User: The target is a DNA-binding HxlR family transcriptional regulator from Bacillales.

Target sequence: MSDPNAQYGFNSKIFPCATELAISLLSGRWKMTIIWKLRDGKKRYGELKSSIPGITHKMLAQQLRELEEIGILQRYVYPVVPPKVEYELTALGHGLTPILEQLDQWGEHFRLPERESLLSNR

Starting binder: EEELERELDLADRILEKMPPEEAKEFYEANWEVILIVIGEVKVSEEERRRRVRRFRRLFEEFKRKLAQ

A model of the two together, with the target as the first chain:
Amino acid sequence: MSDPNAQYGFNSKIFPCATELAISLLSGRWKMTIIWKLRDGKKRYGELKSSIPGITHKMLAQQLRELEEIGILQRYVYPVVPPKVEYELTALGHGLTPILEQLDQWGEHFRLPERESLLSNR
Amino acid sequence: EEELERELDLADRILEKMPPEEAKEFYEANWEVILIVIGEVKVSEEERRRRVRRFRRLFEEFKRKLAQ
Repeated sequence: MSDPNAQYGFNSKIFPCATELAISLLSGRWKMTIIWKLRDGKKRYGELKSSIPGITHKMLAQQLRELEEIGILQRYVYPVVPPKVEYELTALGHGLTPILEQLDQWGEHFRLPERESLLSNR
Repeated sequence: EEELERELDLADRILEKMPPEEAKEFYEANWEVILIVIGEVKVSEEERRRRVRRFRRLFEEFKRKLAQ
């Protein structure tokens, strides 16, 4: 019996189970998309912004700070003029990629009929 | 500020369609403000206002060019 009353926490929030914590940390419109865009390697800030339709600079910056605080991604700032900024998933962040793949597969259950002309914007 | 966000987004779209050499000063001004917004460059509030004013001046100039 190692811990019958295990608790899970981040930033002063306490959760009774790890799944509930994970859902809370990843909640919101943009975090999973950002993680997915970074799955194949480091990207510059502008590359990320361009690849996520509808996200603003303010929202992207906020989401990146939150993901960095959680430890899912890390930021690289290069000492050139003007500064170059890149983001990359950490090992913790890469652990989420197969989970997101399975969520995507599950979501295929809700695919709309063939006549949808705008889904290619995904 | 919501207005600044909209201006930066629109500027990004304009700059994607222009040769860099035709919009170098505007590109640099836009990126400098973005760096402040995303927290990579920390400047005084006074300096921030100066850079935003410069960006807006250049943006108005390029908006007029696009209307031609």

Model: None of these binders has been made or assayed; all structures and binding effects are predictions.

User: What happens with E5L and E40K in the binder?

Model: E5 is in helix 1 and E40 in a loop, with contacts unknown because the starting design cannot be reliably placed on the target. The pair is predicted to impair binding. Placement stays uncertain, so the start remains the baseline.

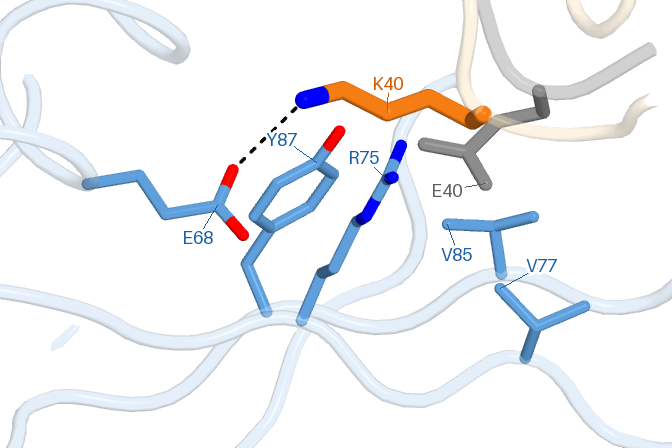
E40K near target E68, R75 and V85, with the old side chain gray, the new one orange and target residues blue. Only one of the repeated predictions is pictured each time, with dashes for its possible hydrogen bonds; a bond that most other predictions lack is treated as absent in the text.

User: And D12E with I34A?

Model: These sit in helices 1 and 2, again without known partners. Predicted affinity falls, and there is no dependable pose to explain why.

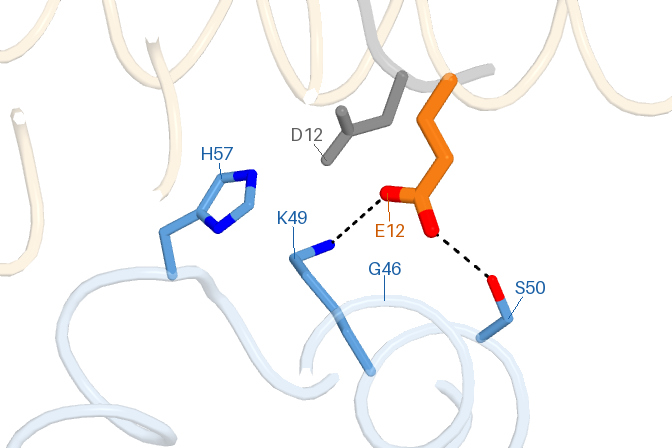
D12E beside target K49, S50 and H57.

User: What about W31D?

Model: Binder W31, in helix 2, has no assignable contacts either. The variant scores below the baseline, and how it docks is unresolved.

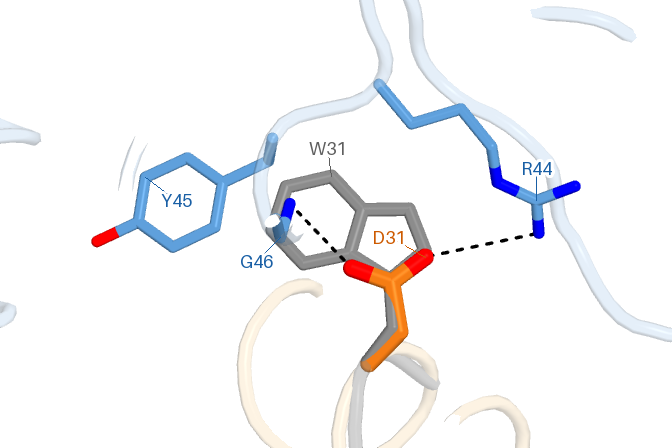
W31D near target R44, Y45 and G46, with the old binder overlaid on the new pose.

User: How do E5W and R13L fare?

Model: Both replace charged helix 1 residues whose partners are unknown. The modelled interface improves greatly, making this the baseline. A credible pose emerges, with W5 against target H57 and K58, while L13 has no consistent partner. The broad indole ring plausibly anchors the helix, though neither swap is tried alone.

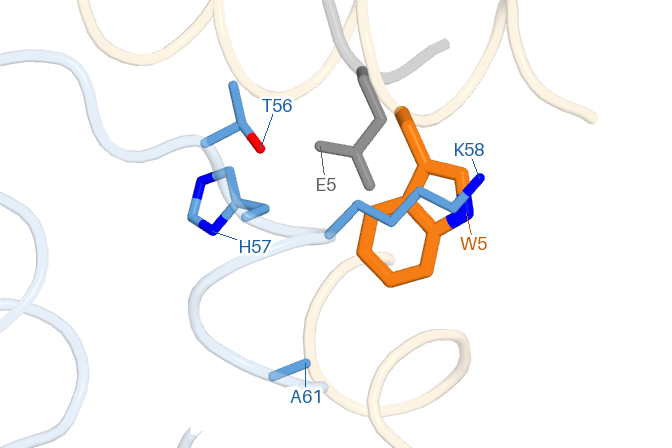
E5W with target T56, H57, K58 and A61.

User: What does Y27R do?

Model: Binder Y27, in helix 2, makes no lasting target contact. Predicted affinity rises, and the swap is kept. R27 also stays off the target, but binder E2 now rests against target K58, so the benefit may be indirect.

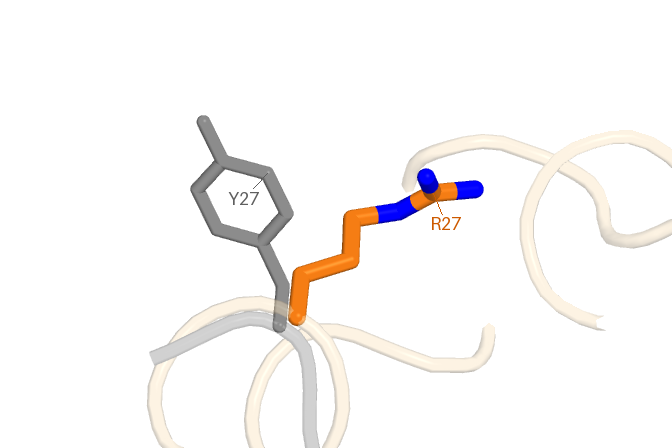
Y27R, with no target residue near enough to draw.

User: And M18Y with I38A?

Model: Binder M18 is a loop residue without a steady partner; I38, in helix 2, packs against target Y45 and A61. This is expected to be a much weaker binder. Y18 finds no partner, and A38 makes a backbone hydrogen bond to target R65. Binder E40 gains a hydrogen bond to target Y87, while binder D12 loses its salt bridge to target K49. Losing that bridge and the isoleucine's packing may outweigh the gains.

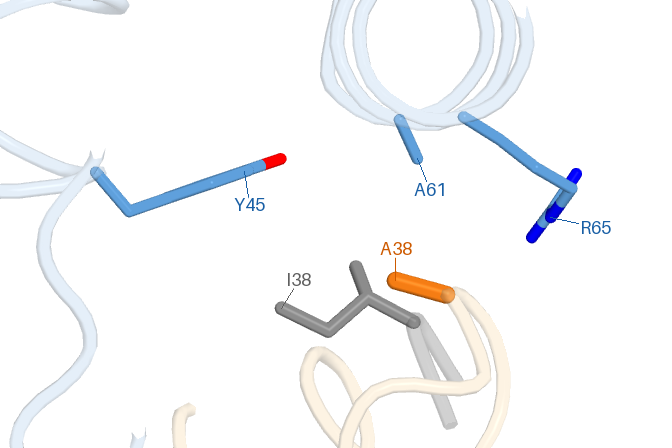
I38A near target Y45, A61 and R65.

User: What about E40M?

Model: Binder E40 lies against target R75 and V85, forming a salt bridge with R75. Predicted affinity is essentially unchanged, so the baseline stands. M40 touches target R75, V77 and V85, perhaps trading the charge pair for equally useful nonpolar contact.

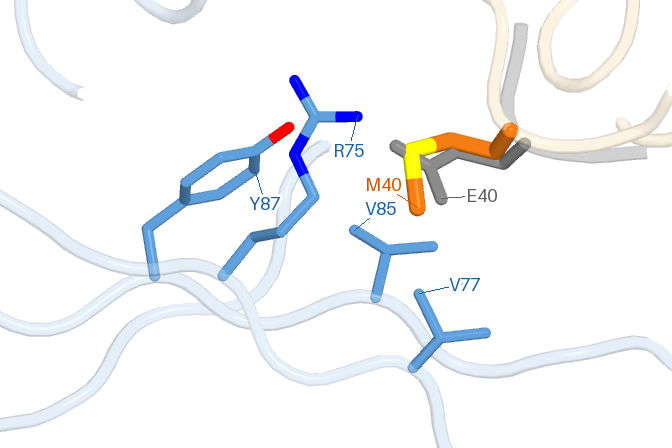
E40M among target R75, V77, V85 and Y87.

User: And I38A alone?

Model: This trims the side chain that meets target Y45 and A61. The variant scores below the baseline. A38 only grazes target A61 and R65, its methyl group probably too small to replace isoleucine's packing in this setting.

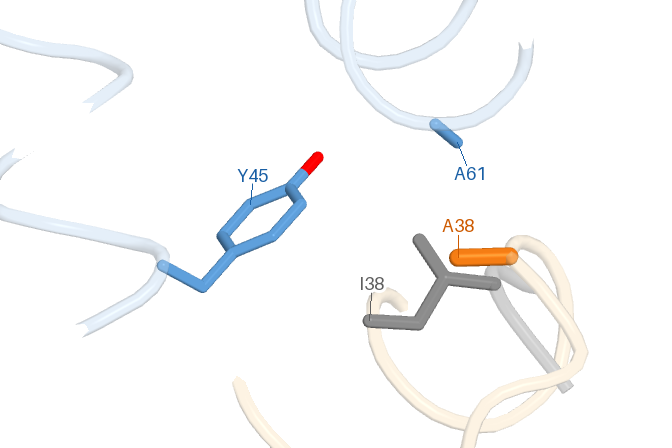
I38A beside target Y45 and A61.

User: What if I38A and E40M come together?

Model: In the baseline, I38 covers target Y45 and A61, and E40 engages target R75 and V85. Together the swaps are predicted to improve binding, and both are carried forward. A38 makes a backbone hydrogen bond to target R65, while M40 settles on target Y45 and V85. Since neither helps alone, shrinking residue 38 may let the flexible methionine reach the tyrosine.

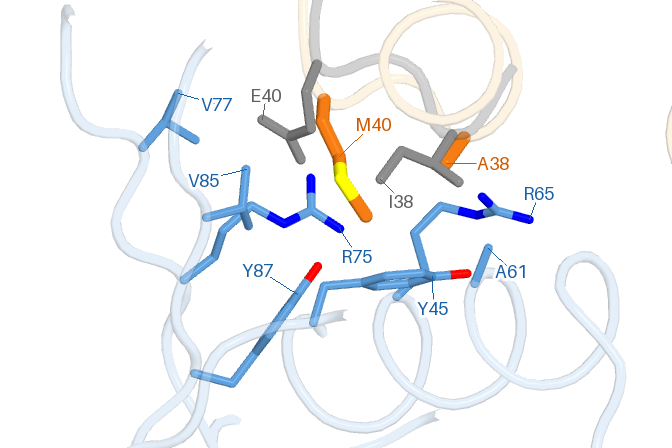
E40M and I38A with target Y45, R65, R75 and V85.

User: How does L8V fare?

Model: Binder L8, in helix 1, only brushes target H57. Predicted affinity falls sharply. V8 holds no steady contact, and the binder docks differently. Valine's branching close to the backbone suits helices less well, which might disturb this one.

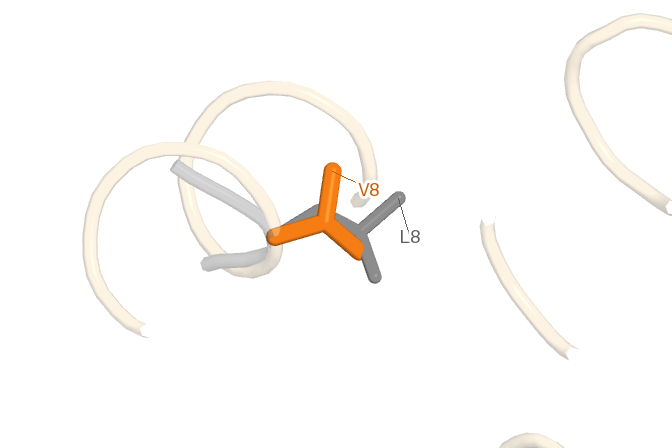
L8V, with the old binder overlaid on the new pose and no target residue within drawing range.

User: What about E32R and L35M?

Model: In binder helix 2, E32 has no regular partner and L35 rests on target P83. The variant scores about level with the baseline and is not adopted. M35 keeps that contact and R32 skims the same proline, suggesting that methionine can stand in for leucine.

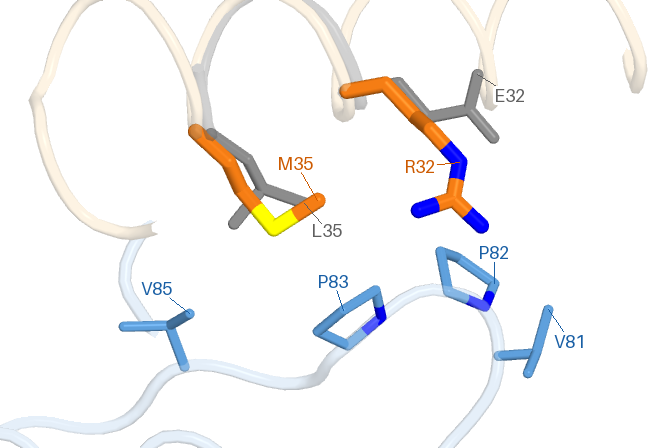
L35M and E32R near target P82, P83 and V85.

User: And L35I with A38R?

Model: Binder L35 meets target P83, and A38 has its backbone bond to target R65. The modelled interface deteriorates severely, leaving no reliable pose. Arginine could crowd binder M40 or repel target R65, but isoleucine's different shape may also contribute.

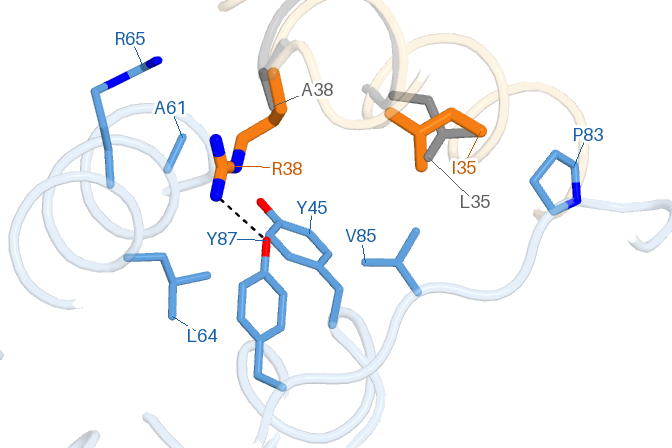
A38R and L35I with target Y45, R65 and P83.

User: What do L8T and I34A do?

Model: Binder L8 lightly touches target H57, while I34 packs against target Y45 and H57. The variant scores far below the baseline. T8 and A34 both meet H57, but residue 34 loses Y45. Binder D12 stops packing on H57, and binder W31 on target P82 and V85. New contacts, binder L35 on target V85 and a backbone hydrogen bond from binder M40 to target R75, apparently cannot compensate. Either swap could be responsible.

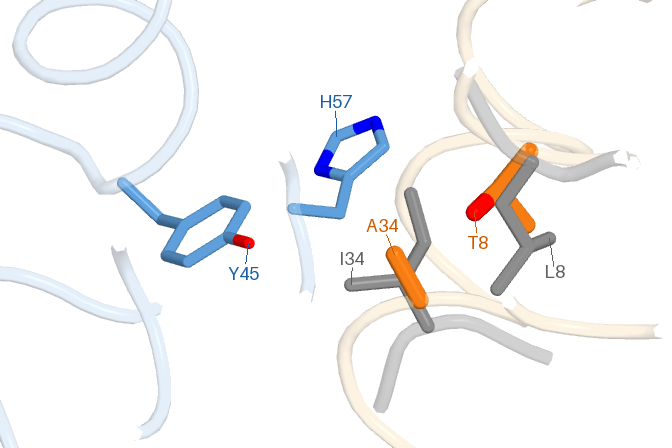
I34A and L8T beside target Y45 and H57.

User: How about W31T?

Model: Binder W31 spans target Y45, P82 and V85 and hydrogen-bonds to the backbone of target P83. The swap is predicted to impair binding. T31 scarcely reaches P83, although binder E32 now meets that proline and binder L35 meets Y45 and V85. Threonine seems too small to replace a ring offering both broad packing and a hydrogen bond.

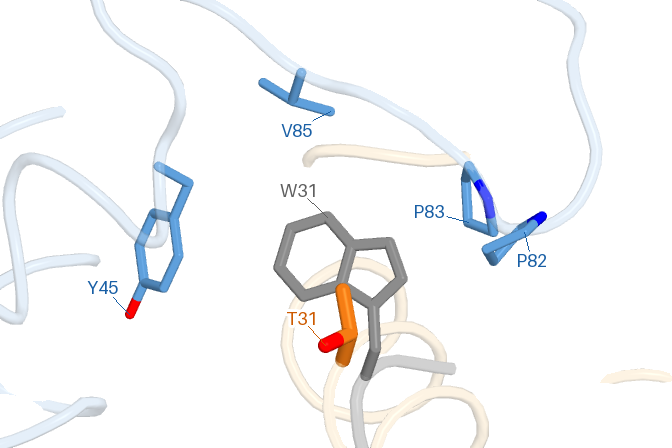
W31T among target Y45, P82, P83 and V85.

User: And D12E with I34V?

Model: Binder D12 forms a salt bridge with target K49 and both packs against and hydrogen-bonds to target H57; I34 touches target Y45 and H57. Predicted affinity falls. E12 keeps both polar bonds but shifts its packing to K49, and V34 keeps both partners. These similar contacts do not readily explain the loss.

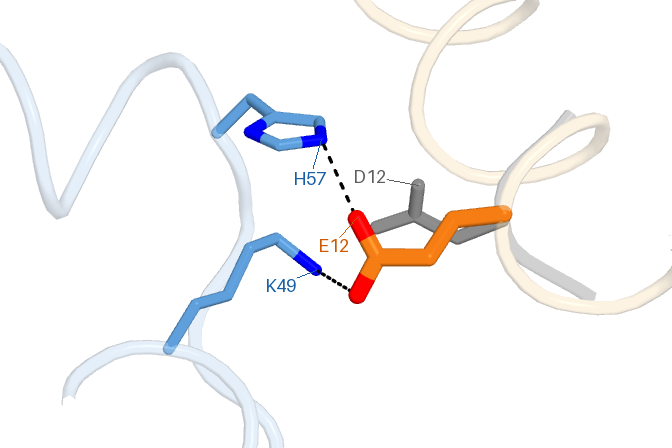
D12E beside target K49 and H57.

User: What does D9Y do?

Model: Binder D9, in helix 1, pairs with the charge of target K49, lies against target T56 and H57, and hydrogen-bonds to the H57 backbone. The variant is expected to be a far weaker binder. It has no trustworthy pose, probably because bulky, neutral tyrosine cannot reproduce a compact carboxylate's bonds.

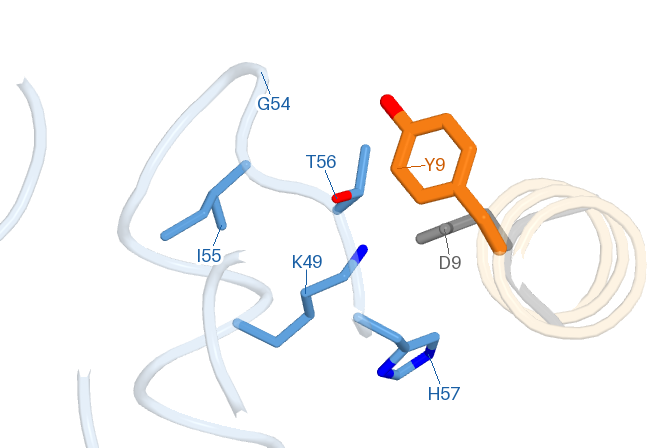
D9Y near target K49, T56 and H57, with the variant overlaid on the baseline pose.

User: And D12E with R27F?

Model: Binder D12 links target K49 and H57, whereas R27 has no stable target contact. The modelled interface deteriorates drastically, and docking becomes uncertain. Every variant containing D12E loses ground, but it never appears alone, so its effect cannot be separated from that of R27F.

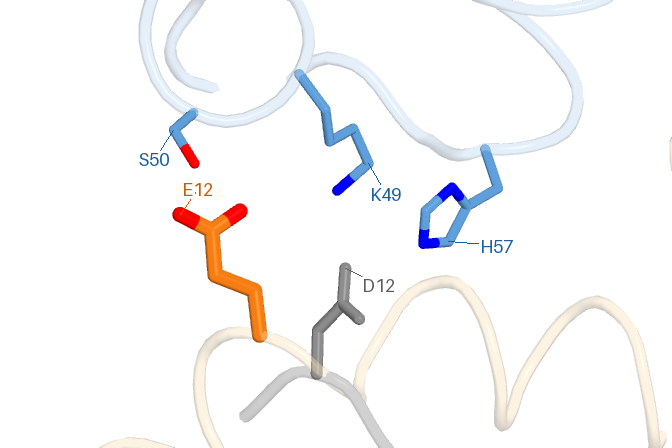
D12E near target K49, S50 and H57, with the variant superimposed on the baseline pose.

User: Which design is best overall, and what does this target want?

Model: The best carries E5W, R13L, Y27R, I38A and E40M, with a confidently modelled interface and predicted affinity far above the start.

Its sequence: EEELWRELDLADLILEKMPPEEAKEFREANWEVILIVAGMVKVSEEERRRRVRRFRRLFEEFKRKLAQ

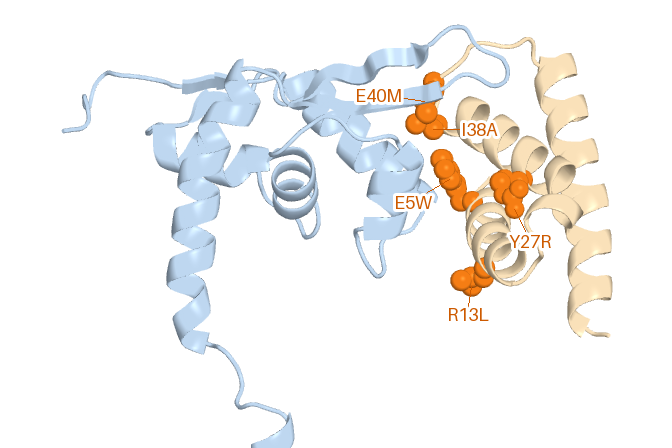
The final complex, target pale blue and binder pale orange, with side chains changed from the start as orange spheres.

On binder helix 1, the predictions favor a large aromatic, W5, against target H57, K58 and A61, and short acidic residues, D9 and D12, engaging target K49 and H57. Binder E2 adds a salt bridge to target K58.

On helix 2 and the following loop, they favor hydrophobic cover for target Y45, P82, P83 and V85, supplied by binder W31, I34, leucine or perhaps methionine at 35, M40 and V41. A small residue at 38 helps only when paired with M40.

The predictions argue against shrinking binder W31 or putting a bulky neutral residue at 9. Smaller residues at 34, glutamate at 12 and arginine at 38 also look unfavorable, though only combined swaps show this. Binder L8 and R27 appear worth keeping despite touching the target little or not at all.